# Side-chain swaps in a minibinder against a Bacteroidota sorting domain protein

The target was the secretion system C-terminal sorting domain-containing protein from Bacteroidota.

Target sequence: MRNAVSILTIFFFMLTQMSGVMANSADKEIVAKDIKVAEILDKADVYPNPAEDHIFLKISDIKSVSNIKLEVMSIIGTKMKVTHEKIDSGLYKIDLSNIPAGHYYLLLTVDSEKSLKKFLKK

Starting binder sequence: SPKEELVRKLRGIYPVIPKSMIVITKVMAAEELSEEEREELDSLLEALALLNFEFGEEIEAAGGDEEKIRDLQYKMSVLQSAIRMLN

Structure prediction before any mutation:
């Protein structure tokens, strides 16, 4: 596919422009920790989907995760202004009352590791 | 308010990434794609959404720092040039 190849070329080009990660002396240990964190974030659960005025995020192995940052963005990456609260260890409630109905990502960030969770707000 | 003006101008350049995503979604709707090709383009759309989010954060974090803003302008101009080459 000529169009698919062209799109992938833009993707690689944009990644080179956003490359701000510097090599450091702990790269091997960082990579191993990042893989474990990535697995924890990948297993995290977001519900309900579809959602109405809130979602919950449940992280089973929260003790292995240092400070987690939660953000909501539209499917094109526009930051949405939402609030959240920690309900319990590894359980967060994100208030969606002030954003329009639509498709969104919940963006989870731990150190340099990011994970996206799709959800639909009715 | 010179800093506010500069941030506002930089936000005006910001739509380049959403425009690229529109092109990708049009290709996905118009082409017969294998499931693997669709997954690749969906992954590309996710990466672009995240990139767009990170540009927004960097613009806000620059806070009028001229060196950081010039760097962001350069990155966007390179992206615009790459998009033109695909046309």
């Amino acid at each position: 596919m000529r169009n698919a190849v062209s799109i992938l070329t833009i993707f690689f080009f944009m990644l080179t422009q956003m490359s701000g990660v510097m090599a450091n002396s702990a790269d091997k240990e960082i990579v191993a920790k990042d893989i474990k964190v990535a697995e924890i974030l990948d297993k995290a659960d977001v519900y309900p989907n579809p959602a109405e005025d809130h979602i919950f995020l449940k992280i089973s192995d929260i003790k292995s995760v240092s400070n987690i940052k939660l953000e909501v963005m539209s499917i094109i990456g526009t930051k949405m202004k939402v609030t959240h609260e920690k309900i319990d260890s590894g359980l967060y409630k994100i208030d969606l009352s002030n954003i329009p109905a639509g498709h969104y990502y919940l963006l989870l960030t731990v150190d340099s590791e990011k994970s996206l969770k799709k959800f639909l707000k009715k | 308010s010179p800093k506010e003006e500069l941030v506002r101008k930089l936000r005006g350049i910001y739509p380049v990434i959403p425009k690229s995503m529109i092109v990708i979604t049009k290709v996905m709707a118009a082409e017969e794609l294998s499931e693997e090709e669709r997954e690749e383009l969906d992954s590309l759309l996710e990466a672009l959404a995240l990139l767009n989010f990170e540009f927004g954060e960097e613009i806000e974090a620059a806070g009028g720092d001229e060196e950081k803003i010039r760097d962001l302008q350069y990155k966007m101009s390179v992206l615009q040039s790459a998009i033109r080459m695909l046309n």

Nothing was measured in a laboratory: the structures and the effect of every swap were computed predictions.

1. Ala30Gly/Glu46Ala changed a loop and helix 3 of the starting binder, and the variant was predicted to bind more tightly. Position 30 had no lasting target contact in either form, while Ala46 lay against target Tyr105 as the glutamate had. The binder shifted, bringing its Ala49 to target Tyr105 and its Ile83 to target Ile76, while its Pro18, Met21 and Val27 lost contacts. A small, uncharged group may suit the tyrosine ring, but neither swap was tested alone. This variant became the reference, the design on which further swaps were made and judged.

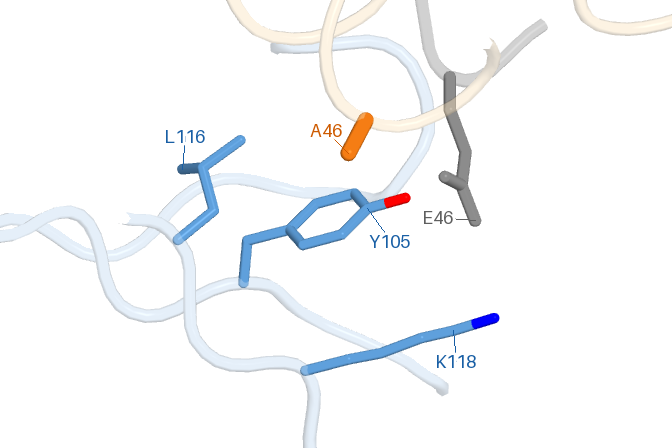
Glu46Ala near target Tyr105, Leu116 and Lys118, with the old side chain gray, the new one orange and target residues blue. Here and below, any dashes link polar atoms that lie close in one sampled model; only those that persist from model to model count as bonds in the text.

2. Ala49Leu, in helix 3, was predicted to bind far more weakly and was dropped. The alanine had rested against target Ile76 and Tyr105, and leucine reached Met73 and Leu116 as well. However, the binder moved, separating its Ala46 from target Tyr105 and its Phe53 from target Gly77. The extra bulk probably wedged the helix out of a close fit.

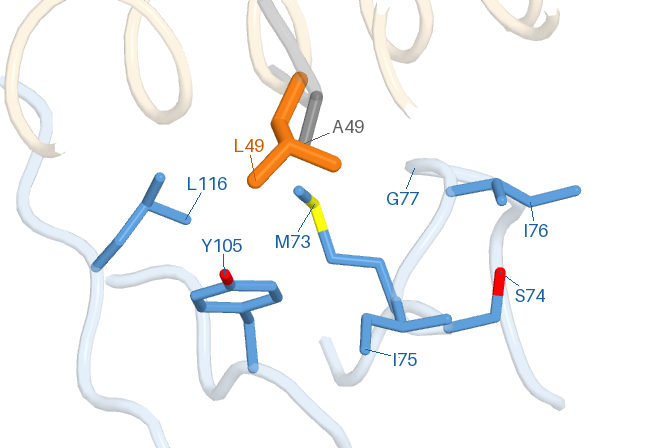
Ala49Leu among target residues including Met73, Ile76, Tyr105 and Leu116.

3. With Ala46Leu, one helical turn earlier, the design was predicted to bind more weakly, so the reference kept alanine. Leucine still met target Tyr105 and added Leu116, but binder Ala49 lost Tyr105 and binder Leu50 lost target Lys114. Again, a larger hydrophobic group seemed to gain contact at its neighbours' expense.

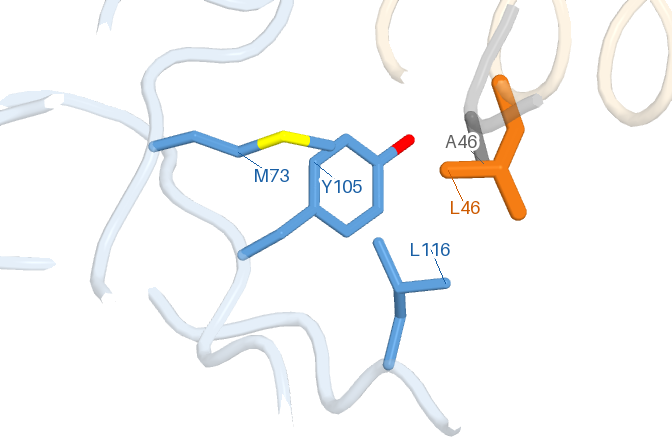
Ala46Leu beside target Met73, Tyr105 and Leu116.

4. Ala49Tyr put an aromatic ring on helix 3, and the variant was predicted to bind far more weakly. The complex could not be modelled reliably, leaving the new contacts unknown. The space that alanine occupied beside target Ile76 and Tyr105 was presumably too tight for a ring. The reference stood.

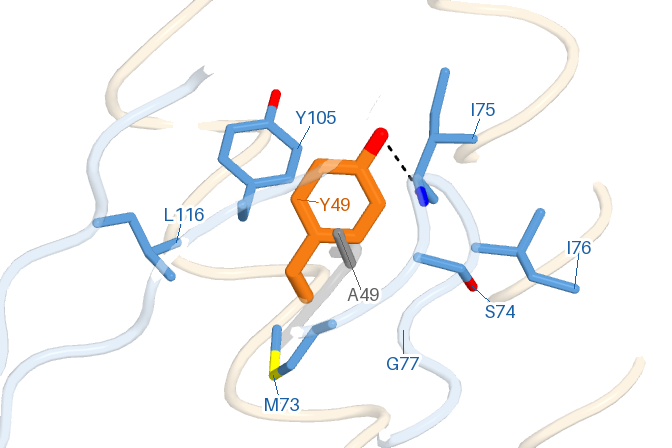
Ala49Tyr with target Met73 through Gly77, Tyr105 and Leu116.

5. The helix 3 pair Ala49Thr/Glu57Pro was predicted to bind far more weakly and was discarded. In the reference, Ala49 touched target Ile76 and Tyr105, and Glu57 formed a salt bridge with target Lys79; the variant gave no dependable structure for comparison. Threonine branches close to the backbone, while proline removes the charge and tends to disrupt helices, so either or both could have been responsible.

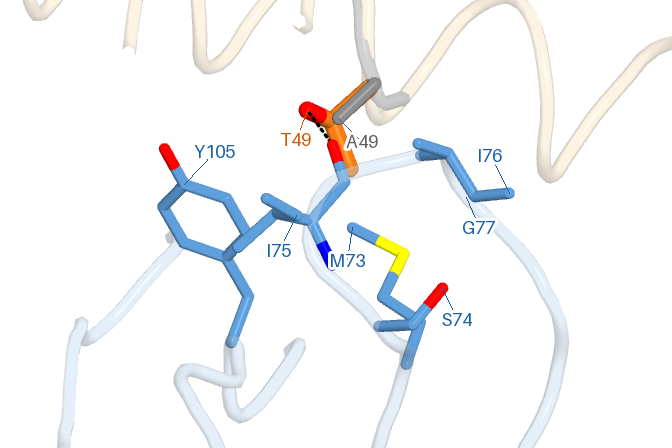
Ala49Thr with target Met73 through Gly77 and Tyr105.

6. Glu57Asp shortened an acidic side chain on helix 3 and left predicted binding about the same. Although the binder shifted, aspartate preserved both the salt bridge to target Lys79 and the proximity to the like-charged target Glu71. The balance of attraction and repulsion apparently changed little. The reference retained Glu57.

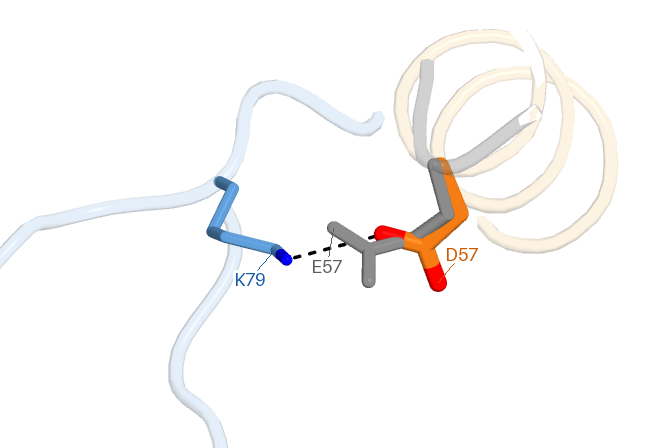
Glu57Asp beside target Lys79.

7. After Gln80Glu, in helix 4, the design was predicted to bind more tightly and became the reference. Both side chains leaned on target Ile76. The binder settled differently, and its Met28 reached target Ala4, but the added charge found no salt-bridge partner. The contacts at position 80 did not explain the gain.

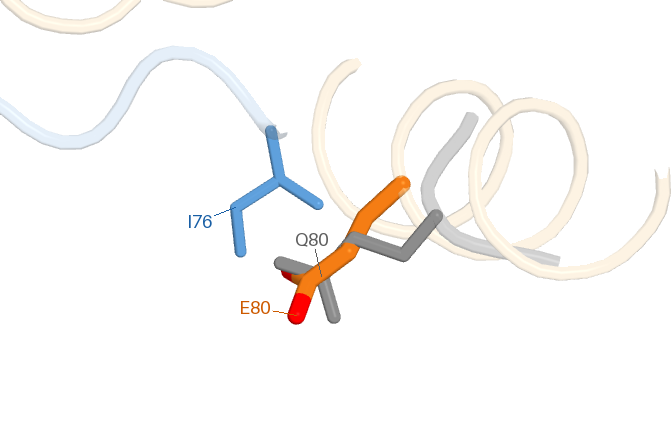
Gln80Glu beside target Ile76.

8. Asn52Trp, in helix 3, was predicted to bind more weakly and was not kept. Asparagine had made a hydrogen bond to the backbone of target Ile76, whereas tryptophan spread over that loop at Ile76, Gly77 and Thr78. As the binder moved, its Ala49 gained contact with Ile76, while its Met21, Met28 and Leu51 left the target's N-terminal segment. Broader coverage apparently could not replace a well-placed polar bond.

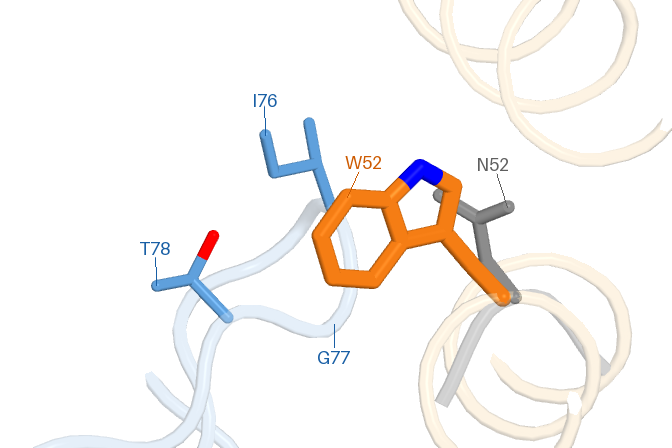
Asn52Trp with target Ile76, Gly77 and Thr78, the old binder overlaid on the new pose.

9. Ala61Glu added a charge late in helix 3, and the variant was predicted to bind about as tightly as the reference. Neither residue consistently reached the target, which probably explains the tolerance. A shift of the binder separated its Met21 from target Phe12 at no evident cost. The swap was not carried forward.

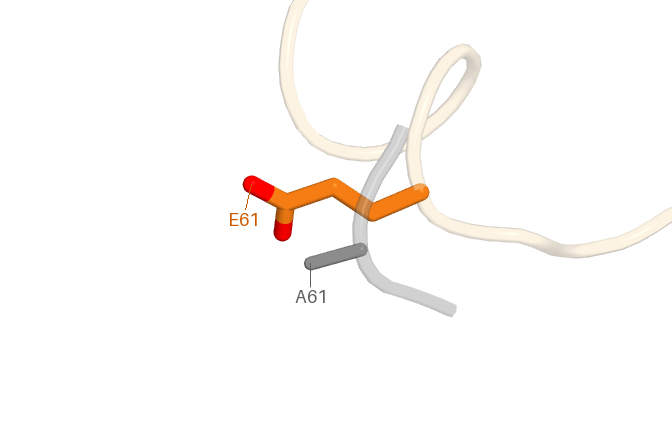
Ala61Glu, with no target residue near enough to draw.

10. Ile17Ser, in the loop before helix 2, gave a design predicted to bind more tightly, which became the reference. Neither side chain engaged the target steadily. The binder repositioned, and its Met21, Met28 and Leu51 parted from target Phe12, Ala4 and Met18, respectively. A small polar residue may have acted indirectly through the loop, but the contacts offered no clear explanation.

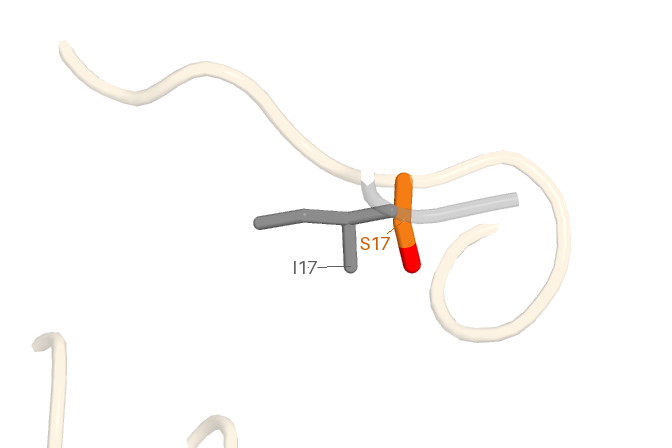
Ile17Ser, with no target residue within drawing range.

11. With Phe53Asp, in helix 3, the binder was predicted to bind far more weakly. The ring had covered a target patch formed by Glu71, Met73, Gly77, Lys79 and Leu107. Aspartate kept Met73 and Gly77 and formed a salt bridge with Lys79, but lost the rest. Elsewhere, binder Asp42 paired with target Lys118, the backbone of binder Ala46 hydrogen-bonded to target Tyr105, and binder Glu57 no longer lay near target Glu71. These polar gains apparently could not repay the loss of the ring's nonpolar surface. The reference kept Phe53.

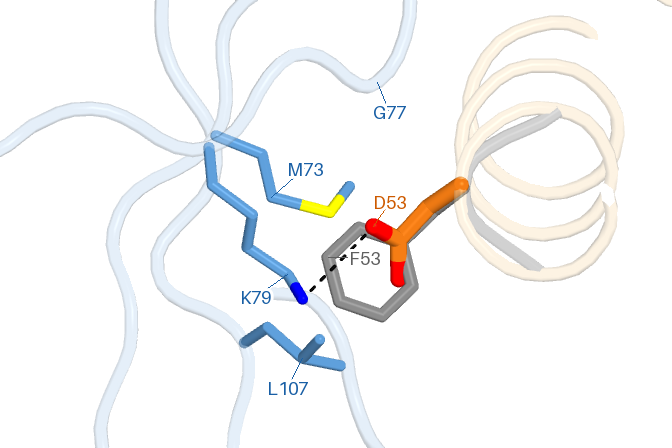
Phe53Asp with target Met73, Gly77, Lys79 and Leu107, the old binder superimposed on the new pose.

12. Thr25Arg, in helix 2, made no appreciable difference to predicted binding. Threonine had no stable target contact, and the longer, positively charged arginine found none either, consistent with a position outside the interface. The reference was unchanged.

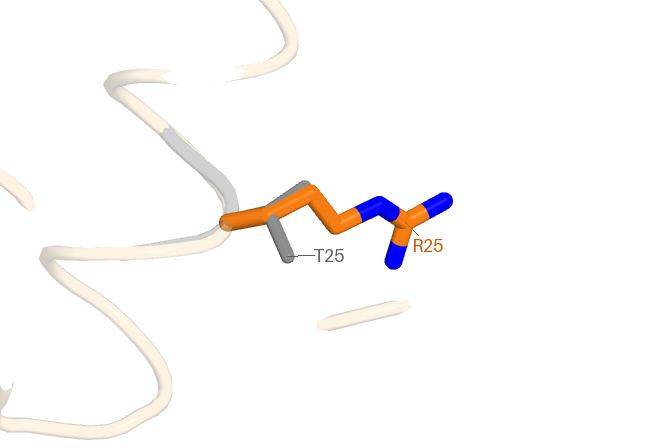
Thr25Arg, with the old binder overlaid on the new pose and no target residue close enough to show.

13. Ala46Tyr/Asn52Phe placed two aromatic residues on helix 3 and was predicted to bind far more weakly. No trustworthy arrangement of the complex emerged. Tyrosine may have crowded the spot where alanine met target Tyr105, and phenylalanine could not supply asparagine's hydrogen bond to the target Ile76 backbone. Both ideas agreed with steps 3 and 8, although the effects could not be separated. Neither swap was kept.

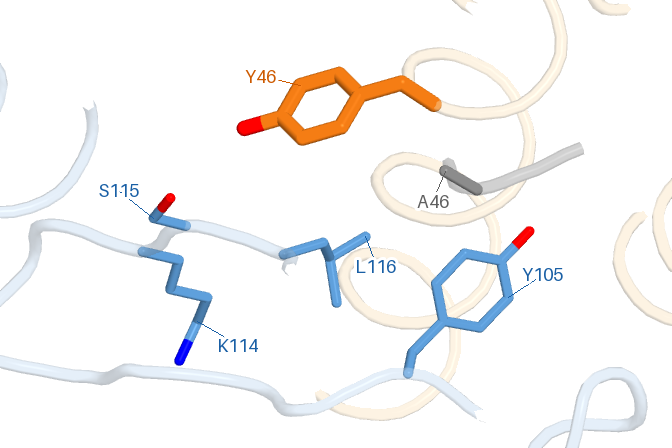
Ala46Tyr near target Tyr105, Lys114, Ser115 and Leu116.

14. The combination Phe53Tyr/Glu57Asp, also in helix 3, was predicted to bind more weakly and was set aside. Tyrosine retained the phenylalanine's contacts and added a hydrogen bond to target Glu71. Asp57 kept the salt bridge to target Lys79 while staying clear of Glu71. These seemingly favorable contacts did not account for the loss. Since Glu57Asp had been neutral on an earlier reference, tyrosine was the likelier cause.

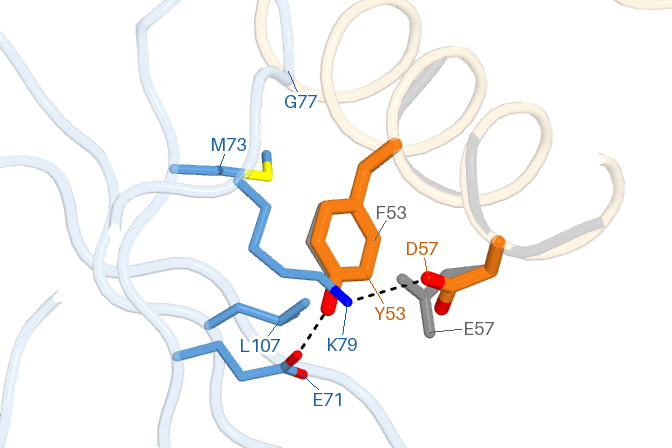
Phe53Tyr/Glu57Asp with target Glu71, Met73, Gly77, Lys79 and Leu107, the old binder overlaid on the new pose.

15. Glu54Asp, in helix 3, was predicted to bind about as tightly as the reference and was not adopted. Glutamate had only grazed target Lys114, whereas aspartate formed a salt bridge with it. Surface charge pairs often contribute little because water competes for both partners, which may have been the case here.

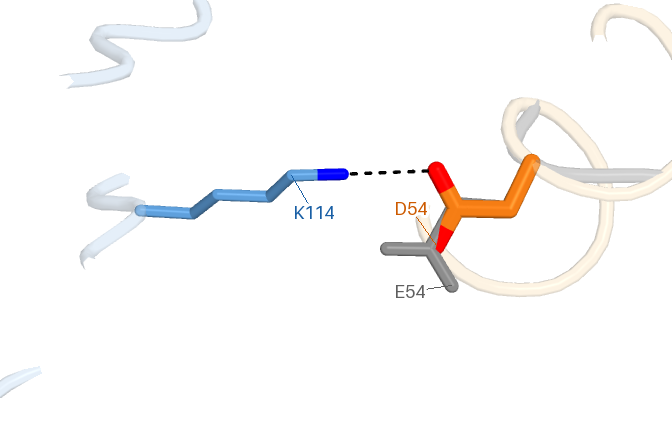
Glu54Asp beside target Lys114, the old binder superimposed on the new pose.

16. Glu31Gly removed a side chain from the loop between helices 2 and 3, and predicted binding stayed essentially level. Glu31 had no persistent target contact in the reference, nor did the glycine, so there was probably little to lose. The reference stayed as it was.

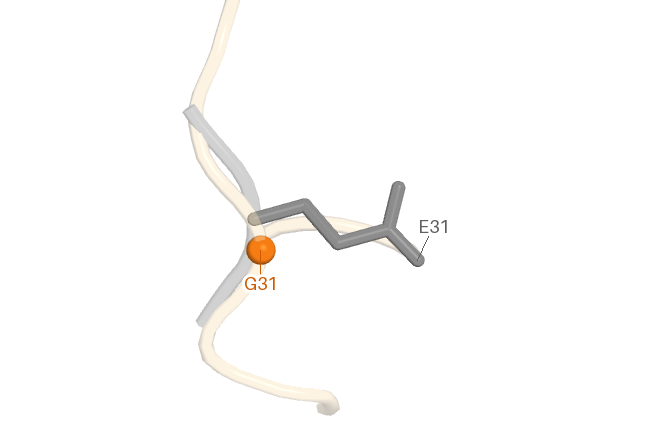
Glu31Gly, with no target residue close enough to appear.

17. With Asp42Met/Phe53Tyr, both in helix 3, the design was predicted to bind more weakly and was rejected. Asp42 had brushed target Tyr105, while methionine held no regular contact. Tyr53 again occupied the phenylalanine's patch and hydrogen-bonded to target Glu71. Together with step 14, this suggested that stripping water from the hydroxyl cost more than its bond returned, although Phe53Tyr was never tested alone.

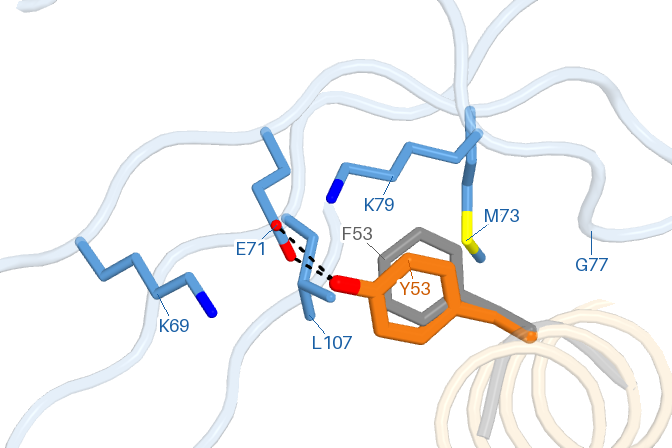
Phe53Tyr among target Lys69, Glu71, Met73, Gly77, Lys79 and Leu107.

18. Phe53Ala cut the helix 3 ring back to a methyl group, and the variant was predicted to bind more weakly. Alanine touched only target Gly77, giving up Glu71, Met73, Lys79 and Leu107. The penalty was smaller than with aspartate, perhaps because alanine left the partly hydrophobic patch uncovered without also bringing a charge to it. Phe53 stayed.

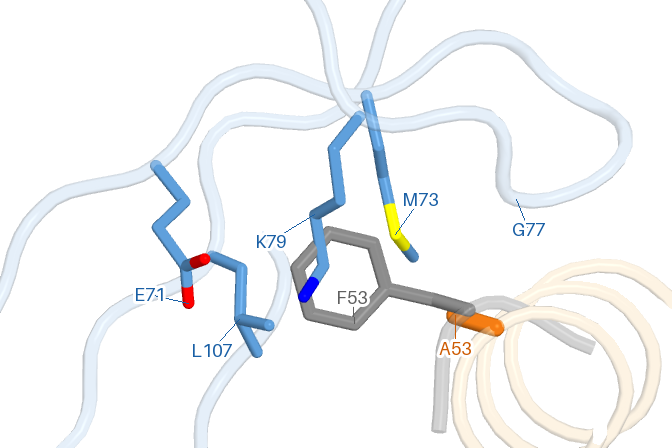
Phe53Ala with target Glu71, Met73, Gly77, Lys79 and Leu107.

The best design overall was the reference from step 10, carrying Ile17Ser/Ala30Gly/Glu46Ala/Gln80Glu. It was predicted to bind far more tightly than the starting binder, and its interface was modelled with confidence.

Final binder sequence: SPKEELVRKLRGIYPVSPKSMIVITKVMAGEELSEEEREELDSLLAALALLNFEFGEEIEAAGGDEEKIRDLQYKMSVLESAIRMLN

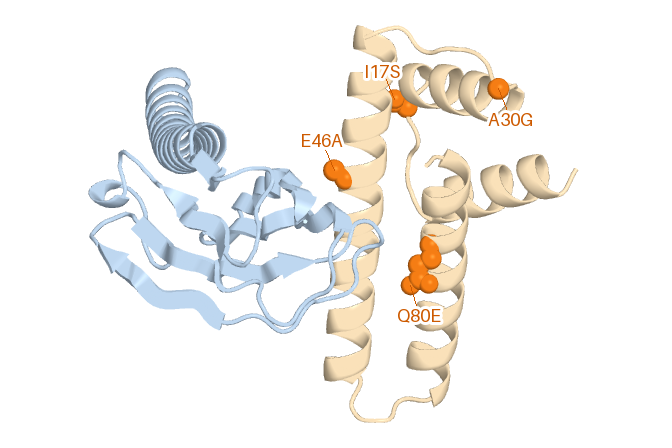
The whole final complex, with the target pale blue, the binder pale orange and the side chains that differ from the start as orange spheres.

The predictions favored a binder that laid helix 3 across the target's strands and the loop around Ile76. They favored alanine at binder position 46, against target Tyr105, and at 49, against target Ile76 and Tyr105. Among the residues tried, position 52 did best with asparagine, bonded to the target Ile76 backbone, and position 53 with phenylalanine, covering the patch around target Met73 and Leu107. Either acidic residue at 57 could pair with target Lys79.

Binder Leu50, against target Leu107 and Lys114, and binder Ile83, against target Ile76, supplied hydrophobic contacts but were never varied. Glutamate at 80, also beside Ile76, and serine at 17, away from the interface, were favored for unclear reasons. The predictions argued against larger side chains at 46 and especially 49, aromatic rings at 52 and removal of the ring at 53. Less certainly, because they appeared only in paired swaps, tyrosine at 53 and proline at 57 were also choices to avoid.